The target is a DUF2935 domain-containing protein from Petroclostridium.

Target sequence: MFCYTMLTDIGCALRELDMWTEISKEHPVFIKNVAKLSNIDLPKELIEKLDMINRHFESLHQAVKELMRQQQYGGMGWITYPPMMQVRNLVETFLQYDMNFINVLKQVQNYGKENKVWQTLIEHIMQEQEYMYRLFVTLKNQMNVMR

Starting minibinder sequence: MENRKEKNKIYRRLIFFLIDLVNELREKGLSEAADKFYEEDGEQFKKDTKEAAEKGDEEKILTLLKDILEKFQEILDESR

A model of the two together, with the target as the first chain:
């Protein structure tokens, strides 16, 4: 449905951003809840980093939603499709936030090493964030060649 | 706090997690086991997580996660 293997229009990049910012903002909350219920004592500094990541992706998700809303109401002198530069800036921001999140996940992985359930959960979340990173690098590169 | 959007986000995240586990089995060449895992354990997991998320039952959600991951690990262990 979305961009799949190539950028077909800038709207597919917005749909990818909408989906993946929503998922990414929820991961820090899920991690904290599971750690608490599993009696895994994450240090306060790591909890604060997870809270910051949640806020970063929440803010980015809202920016994506606003640009999509403008797309829906365009056509009478409004933008009928989003400016490439605005979408590219959102993708670059996502990549910055995602790289930071992946680094935080590596630190989170150092806790609860004997808890297989916890370790598997963190590994799968990290794999999802790594997939997102590669996806948006690909989309950014495709935007660069489209003009 | 427990509005419809929050319940839907929890349920959706758990379904994505289930799909990740199924896809890992397929990537490891265990496609028949992946299909059986989804049909026997995955469908029940979806039903139970939907109910737990609607009730806001976080302890039940954790139990369901532990159970589905234990089944997943059993399949991997048997493949060795």
């Amino acid at each position: 449905m979305f961009c799949y293997t190539m950028l077909t229009d800038i709207g597919c990049a917005l749909r990818e951003l909408d989906m993946w910012t929503e998922i990414s903002k929820e991961h820090p909350v899920f991690i904290k809840n599971v750690a608490k219920l599993s009696n895994i004592d994450l240090p306060k500094e790591l909890i604060e980093k997870l809270d910051m990541i949640n806020r970063h992706f929440e803010s980015l998700h809202q920016a994506v939603k606003e640009l999509m809303r403008q797309q829906q109401y365009g056509g009478m002198g409004w933008i009928t499709y989003p400016p490439m530069m605005q979408v590219r800036n959102l993708v670059e921001t996502f990549l910055q936030y995602d790289m930071n999140f992946i680094n935080v996940l590596k630190q989170v992985q150092n806790y609860g090493k004997e808890n297989k359930v916890w370790q598997t959960l963190i590994e799968h979340i990290m794999q999802e964030q790594e997939y997102m990173y590669r996806l948006f690098v690909t989309l950014k590169n495709q935007m660069n060649v489209m003009r | 706090m427990e509005n419809r959007k929050e319940k839907n986000k929890i349920y959706r995240r758990l379904i994505f997690f289930l799909i990740d586990l199924v896809n890992e089995l397929r990537e490891k060449g265990l496609s028949e086991a992946a299909d059986k895992f989804y049909e026997e354990d995955g469908e029940q997991f979806k039903k139970d997580t939907k109910e737990a998320a609607e009730k806001g039952d976080e302890e039940k959600i954790l139990t369901l996660l532990k159970d589905i991951l234990e089944k997943f690990q059993e399949i991997l262990d048997e493949s060795r």

All structures and effects described here were predicted by computation and judged at the modelled interface, not measured.

The first mutant combined E58D, L65M and S79N, all in the binder's third helix. L65 had rested against target F30, while E58 and S79 had no lasting contact with the target. The calculation disfavored the mutant, and the starting design remained the current lead. The mutant could not be placed reliably on the target, so there were no contacts to explain the result.

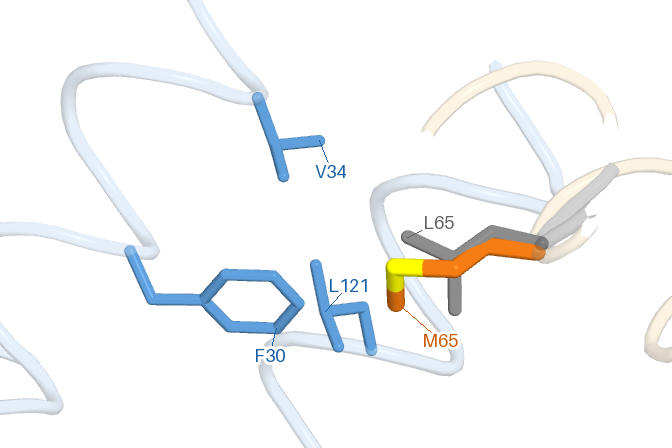
L65M near target F30, V34 and L121, with the mutant laid onto the earlier pose (old side chain gray, new one orange, target residues blue). In every panel, a dashed line is a polar contact in that particular model; some don't hold up in repeat predictions, and the text doesn't count them.

The next mutant paired E58D with L62A, shortening a third-helix leucine that had leaned on target L37. Predicted binding was much stronger, and this became the current lead. The binder shifted: A62 settled against target N33 and V34, and D58 met V29, despite lying near the like-charged E26. In the first helix, binder I10 and R13 gained packing on target E26 and I23, while K9 lost its salt bridge to E26. The small alanine may have allowed a closer seating, although its effect was not separated from that of E58D.

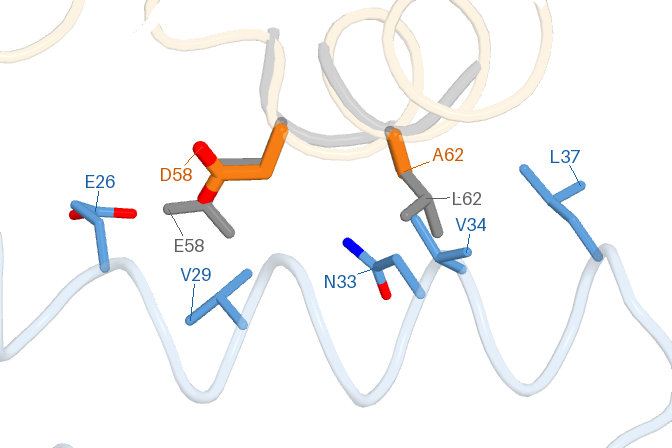
L62A and E58D among target E26, V29, N33, V34 and L37, with the old binder laid onto the new pose.

K9R, T63Q and L65M were then tried together. In the shifted pose, binder K9 formed a salt bridge with target D18 and lay against E22, T63 grazed L37, and L65 covered F30. The modelled interface deteriorated, and the lead was kept. R9 bridged to both target D18 and E22, Q63 lay against L37, and M65 stayed on F30. These reasonable-looking contacts did not account for the loss.

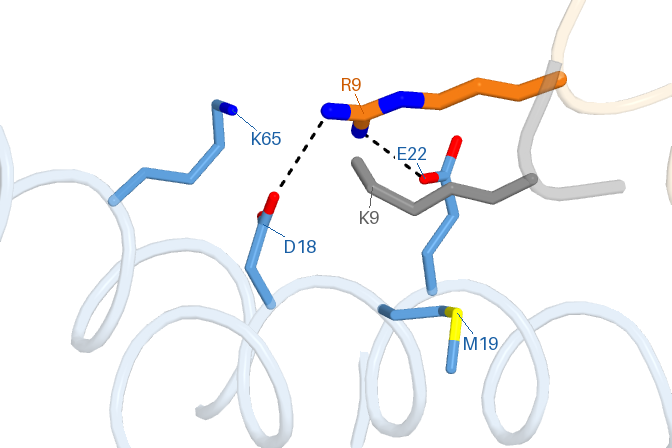
K9R beside target D18, M19, E22 and K65.

K9R was next combined with I10L. Binder K9 had been paired with target D18, and its neighbor I10 had touched E22 and E26. This mutant was less likely to bind, by the model, and was set aside. R9 again reached both acids and added a hydrogen bond to the target backbone at D18, while L10 traded E22 for F30. Once more, added polar contacts had not ensured a better prediction.

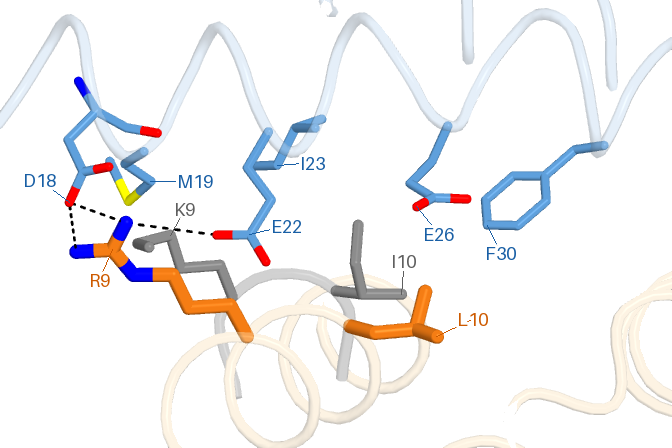
K9R and I10L with target D18, E22, E26 and F30.

F17L, D20N and L21F changed the first helix farther along. F17 had lain against target H124, which D20 and L21 only brushed; L21 also skimmed T120. The combination was predicted to be highly damaging. L17 and F21 both contacted target H124, N20 remained peripheral, and binder I10 lost its contact with E26. Moving the aromatic ring by one helical turn may have spoiled the fit, despite a new hydrogen bond from binder Q73 to target T120.

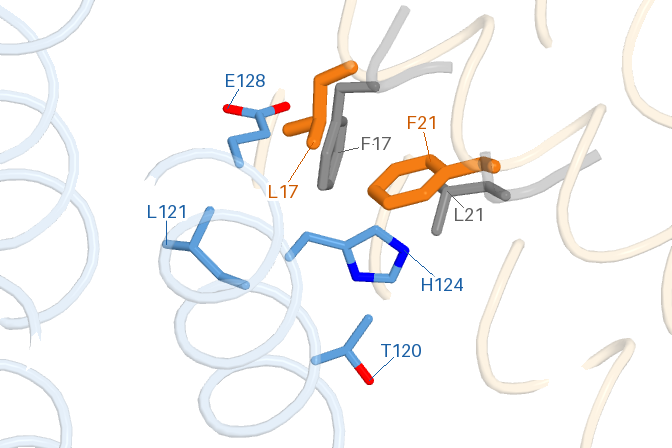
F17L and L21F near target T120, L121, H124 and E128.

Another first-helix mutant carried R13D, F17I and D20S. R13 had hydrogen-bonded to target H27 and lain along I23 and E128, F17 had covered H124, and D20 had been at the edge of that histidine. The calculation strongly disfavored it. No dependable pose emerged. Plausibly, a short acid was ill-suited to a site flanked by target glutamates, and the loss of the ring at binder position 17 may have added to the cost.

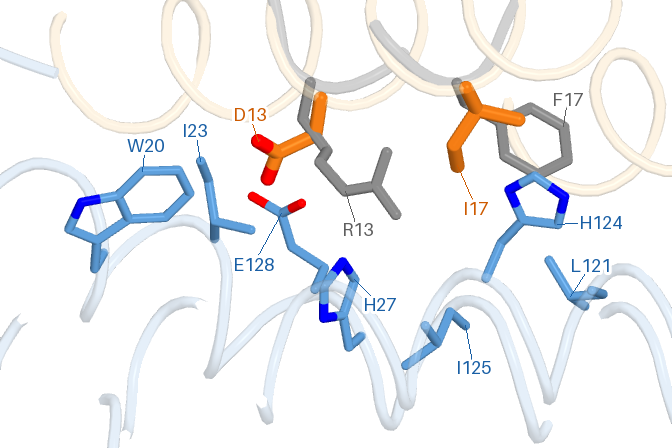
R13D and F17I near target I23, H27, H124 and E128, with the mutant laid onto the earlier pose.

I10L, T63Q and K66I followed. Binder I10 had contacted target E22 and E26, T63 had skimmed L37, and K66 had stretched across L37 and S38. The modelled interface improved, and all three mutations entered the lead. L10 lay on target F30, I66 fitted against V34 and L37, and Q63 stayed marginal. Binder L21 also gained contact with target H124, and Q73 a hydrogen bond to T120. Replacing a charged lysine beside two hydrophobic residues is an attractive explanation, but K66I was not tested alone.

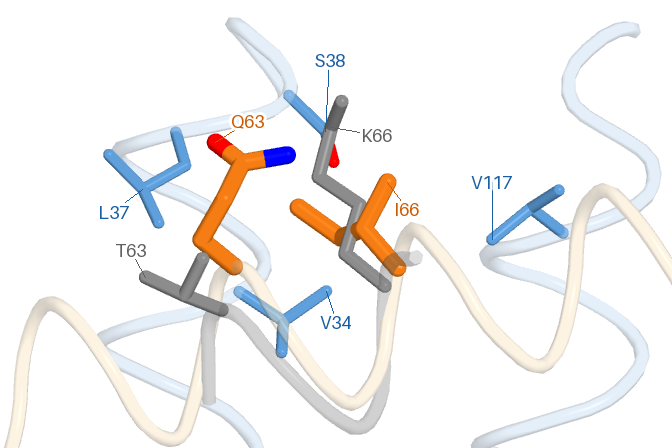
K66I and T63Q beside target V34, L37, S38 and V117.

On this new lead came K9R, R13Q and L65M. Binder K9 had engaged target D18 and E22, and L65 had touched F30 and V34. R13 had run along target I23, H27 and F30, with a hydrogen bond to H27 and a salt bridge to E128. Predicted binding was stronger, and the mutant took over as lead. Q13 gave up the salt bridge but hydrogen-bonded to both target H27 and the backbone of I23, while still touching F30. R9 bridged D18 and E22, and M65 remained on F30. Since K9R and L65M had appeared in unsuccessful mutants, a better fit of glutamine seemed the likeliest cause, though the background had changed too.

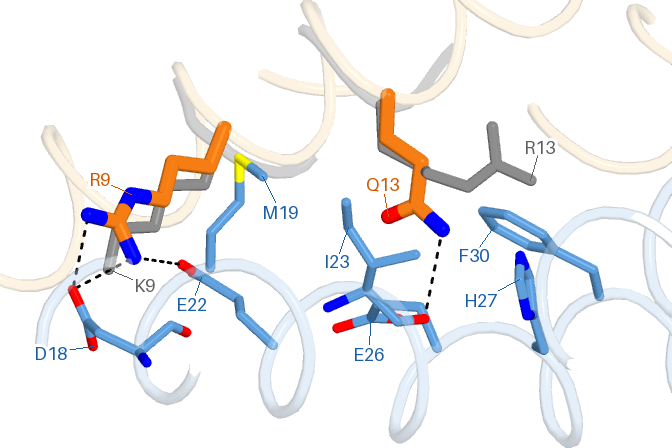
R13Q and K9R with target D18, E22, I23, H27 and F30.

The next mutant contained E6N, D20S and L69I. Binder E6 had sat near the like-charged target E22, D20 had grazed H124, and L69 had nestled among V117, T120 and L121. The calculation disfavored the set. N6 made only glancing contact with target E22, S20 hydrogen-bonded to H124, and I69 kept the leucine's partners. The contacts showed no clear fault, although isoleucine, branched close to the backbone, may have filled the site less well.

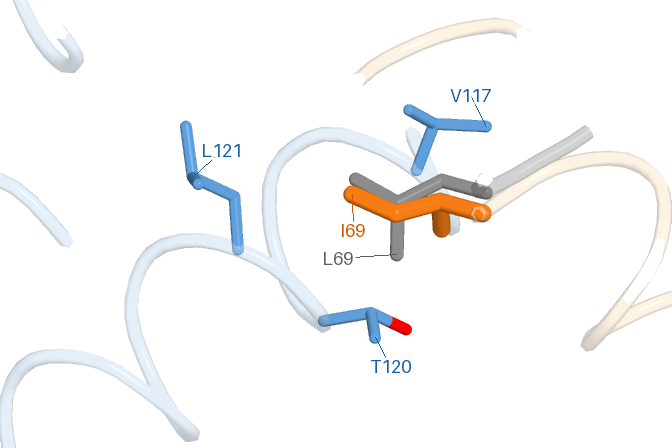
L69I against target V117, T120 and L121.

M65N and Q73M altered the third helix, where M65 had covered target F30 and Q73 had touched K116 and hydrogen-bonded to T120. The modelled interface deteriorated sharply. M73 lay against target K116 and V117 without that hydrogen bond. N65 still reached F30, but binder L10 and Q13 both lost contact with the ring, and Q13 lost its bond to the backbone of I23. A polar asparagine may have disturbed the hydrophobic cluster around F30.

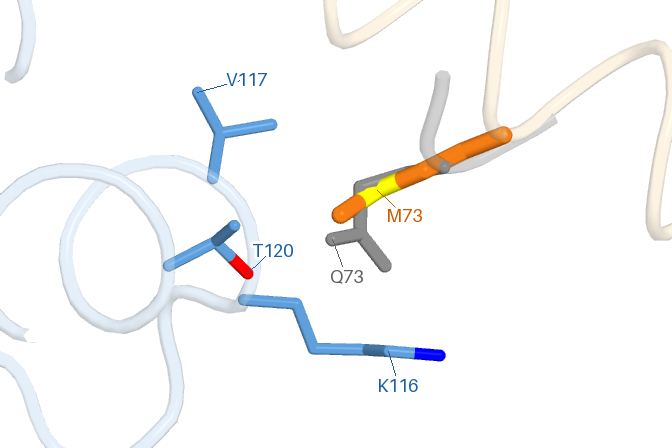
Q73M near target K116, V117 and T120.

R9Q, F17Y and D77S were tested next. Binder R9 had formed salt bridges with target D18 and E22, F17 had rested on L121, and D77 had paired with K116. The mutant was less likely to bind, by the model. Q9 still touched target E22, Y17 contacted L121 and H124, and S77 made no lasting contact. Losing charge pairs at both ends of the interface probably contributed, and the tyrosine could not be judged separately.

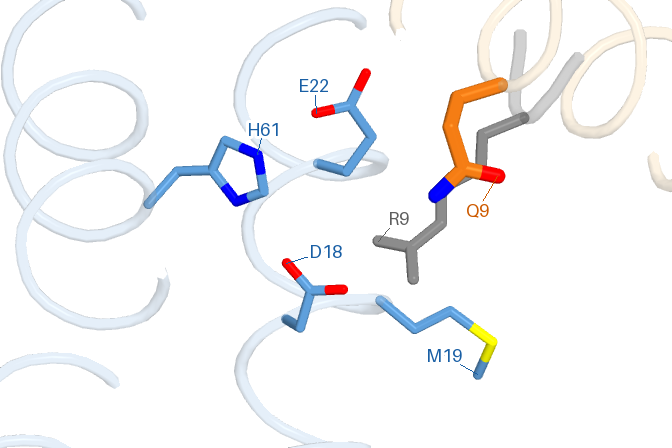
R9Q near target D18, M19, E22 and H61.

Q13H came with M65L and L69S. Binder Q13 had bonded to target H27 and the I23 backbone, M65 had lain on F30, and L69 had filled the patch of V117, T120 and L121. Predicted binding was much weaker. H13 hydrogen-bonded to target H27 and E128 but lacked the backbone bond and the F30 contact. L65 stayed on F30, whereas S69 reached only V117. An underfilled hydrophobic patch and a poorer fit at position 13 were both plausible causes.

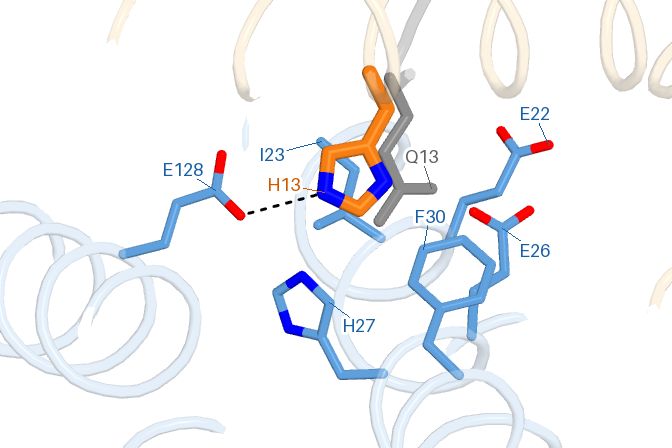
Q13H among target I23, H27, F30 and E128.

R4E, Q13R and R80Q made up the following mutant. Neither binder R4 nor R80 had contacted the target consistently, while Q13 had been lodged among target I23, H27 and F30. The calculation disfavored it heavily. E4 and Q80 remained out of contact. R13 regained its salt bridge to target E128 and kept the H27 bond, but it lacked the bond to the I23 backbone, and binder R9 lost its bridge to D18. As the only mutation touching the target, Q13R was the main suspect, perhaps because its bulk unsettled neighboring contacts.

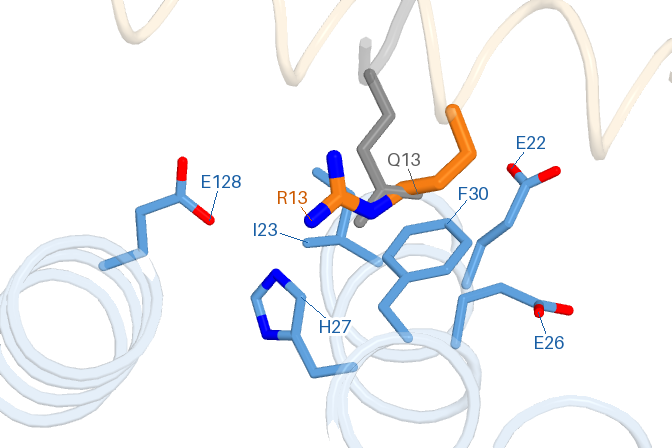
Q13R with target I23, E26, H27, F30 and E128.

E6K, Q13K and E24D spanned the first helix. E6 had been close to target E22, Q13 had held its hydrogen bonds to I23 and H27, and E24 had hydrogen-bonded to H124. These mutations were predicted to be severely damaging. K6 found no lasting partner, K13 merely lay against target I23, and the shorter D24 scarcely reached H124. The lost hydrogen bonds offered a likely explanation.

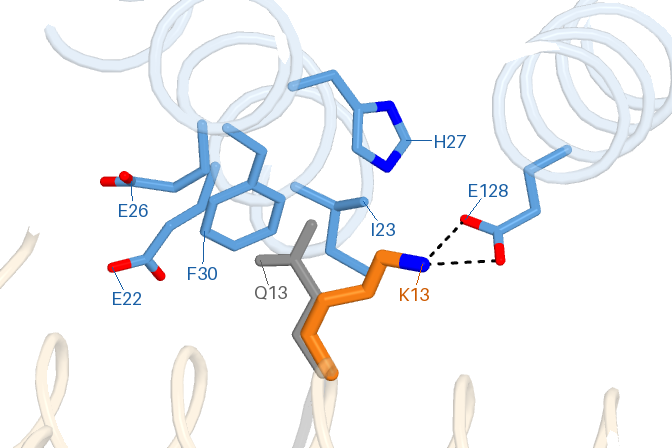
Q13K near target I23, H27, F30 and E128.

E6D was then paired with L69F. Binder E6 had faced target E22, and L69 had contacted V117, T120 and L121. The modelled interface deteriorated. D6 preserved the like-charge pairing, and F69 lost target V117 while reaching H124. Binder F17 left target L121 for F30 and I125, suggesting that the added ring had crowded it out.

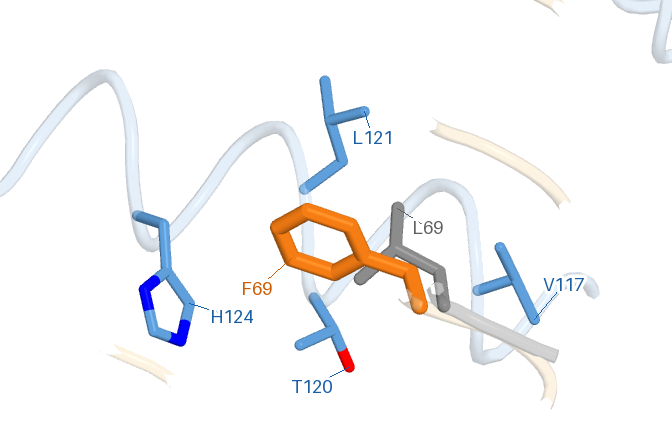
L69F among target V117, T120, L121 and H124.

Q13F, L14V and D58F came next. Binder Q13 had bonded to target I23 and H27, L14 had touched F30, and D58 had brushed V29 and N33. The mutant was far less likely to bind, by the model. F13 lay against target E26, H27 and F30 without hydrogen bonding, V14 lost contact, and F58 only skimmed N33. Binder R9 also lost its bridge to target E22, and A62 its contact with V34. The added rings apparently could not make up for the lost bonds and packing.

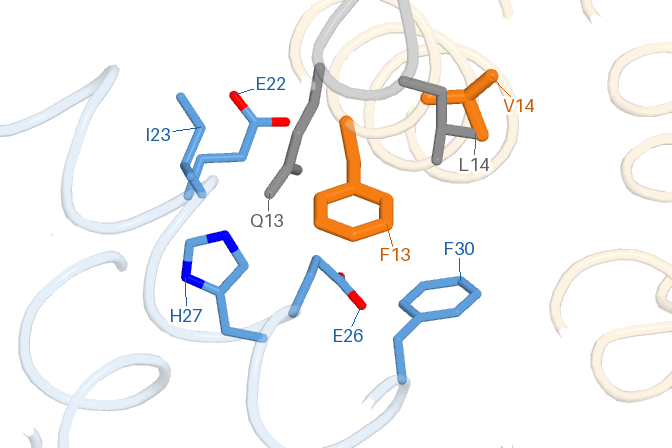
Q13F and L14V near target I23, E26, H27 and F30.

E2R and E24K reversed two charges. E2, in the binder's N-terminal loop, had no stable target contact, and E24 had hydrogen-bonded to target H124. The pair was predicted to be advantageous and was carried into the lead. R2 formed a salt bridge with target E26, and K24 hydrogen-bonded to Q127. Binder D20 took over the bond to H124, and K5 gained a bridge to D18. Added positive charge probably suited this acid-rich face of the target, though the credit could not be divided between the mutations.

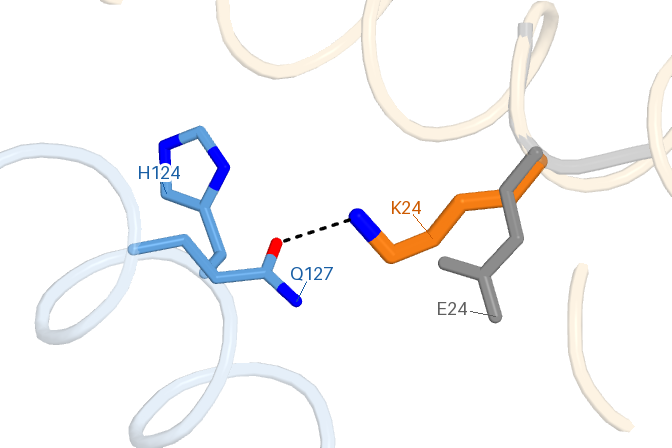
E24K beside target H124 and Q127.

Q13R, Q63T and I66K restored three starting residues. Binder Q13 had bonded to target I23 and H27, Q63 had grazed L37, and I66 had fitted against V34 and L37. Predicted binding was far weaker. R13 bridged to target E26 but made neither of the glutamine's hydrogen bonds, K66 traded V34 for S38, and T63 stayed peripheral. Binder R9 also lost its bond to the backbone of target D18. The result fitted a preference for Q13 and I66 without isolating either.

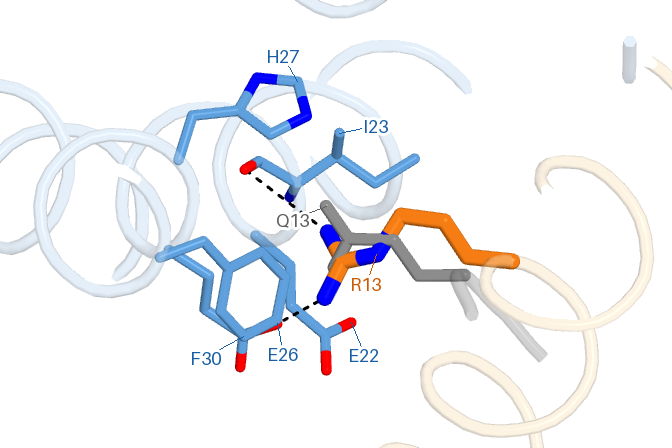
Q13R among target E22, I23, E26, H27 and F30.

E6Q and Q73V were tried on the same lead. Binder E6 had touched the like-charged target E22 while bridging to K25, and Q73 had rested on K116. The mutations were predicted to be tolerated, with essentially no change, so the lead was retained. Q6 stayed against target E22, and V73 touched K116 and V117. Relief of a repulsion may have been offset by the loss of a salt bridge.

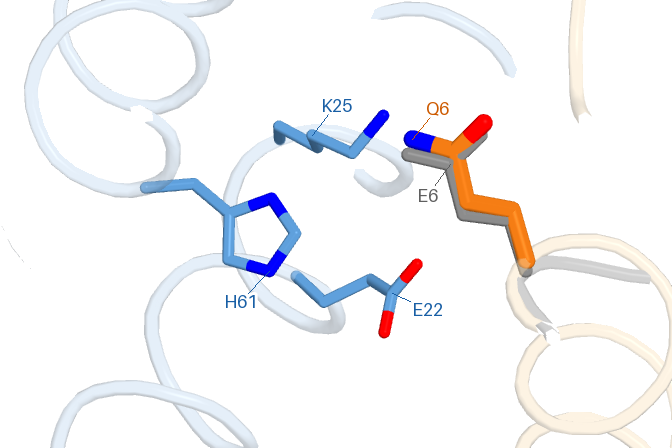
E6Q near target E22, K25 and H61.

The best design overall was the lead that emerged from E2R and E24K, which also carried K9R, I10L, R13Q, E58D, L62A, T63Q, L65M and K66I. Its interface was modelled with confidence, and its predicted binding was far stronger than that of the starting design.

Final sequence: MRNRKEKNRLYRQLIFFLIDLVNKLREKGLSEAADKFYEEDGEQFKKDTKEAAEKGDDEKIAQLMIDILEKFQEILDESR

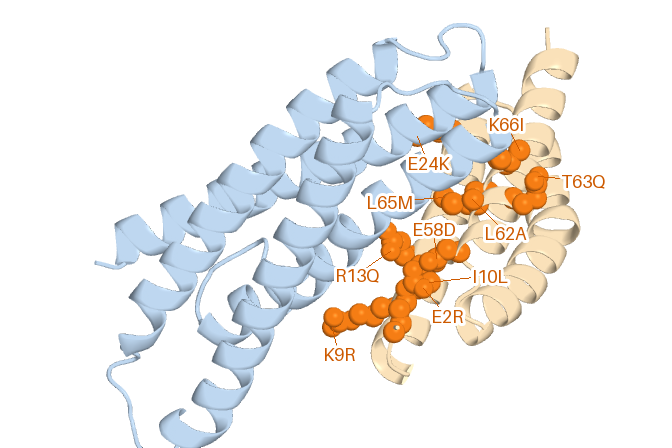
The final complex, with the target pale blue, the binder pale orange and the side chains that differ from the start shown as orange spheres.

The predictions favored a binder whose first and third helices enclosed target F30 with nonpolar side chains, here L10, L14, I61 and M65. Beside this cluster, they favored a small A62 against target N33 and V34 and a hydrophobic I66 against V34 and L37. Binder L69 and F17 covered a second patch, formed by target V117, T120, L121 and H124, and every mutant that replaced either fared worse. Because mutations always came in groups, these preferences remained inferences.

Among polar positions, the clearest preference was for glutamine at binder position 13, a neutral side chain able to hydrogen-bond to both target H27 and the backbone of I23. Around the rim, the calculation favored basic R2, K5 and R9 facing target D18, E22 and E26, an acidic D77 facing K116, and hydrogen bonds from D20 and K24 to H124 and Q127. Binder positions 6 and 73 appeared more forgiving.

The changes to avoid, by these predictions, were charged or aromatic residues at binder position 13, small polar residues at 65 or 69, an aromatic ring at 69, and loss of the ring at 17. An extra salt bridge was no guarantee of stronger predicted binding, particularly when it came at the expense of a well-placed hydrogen bond.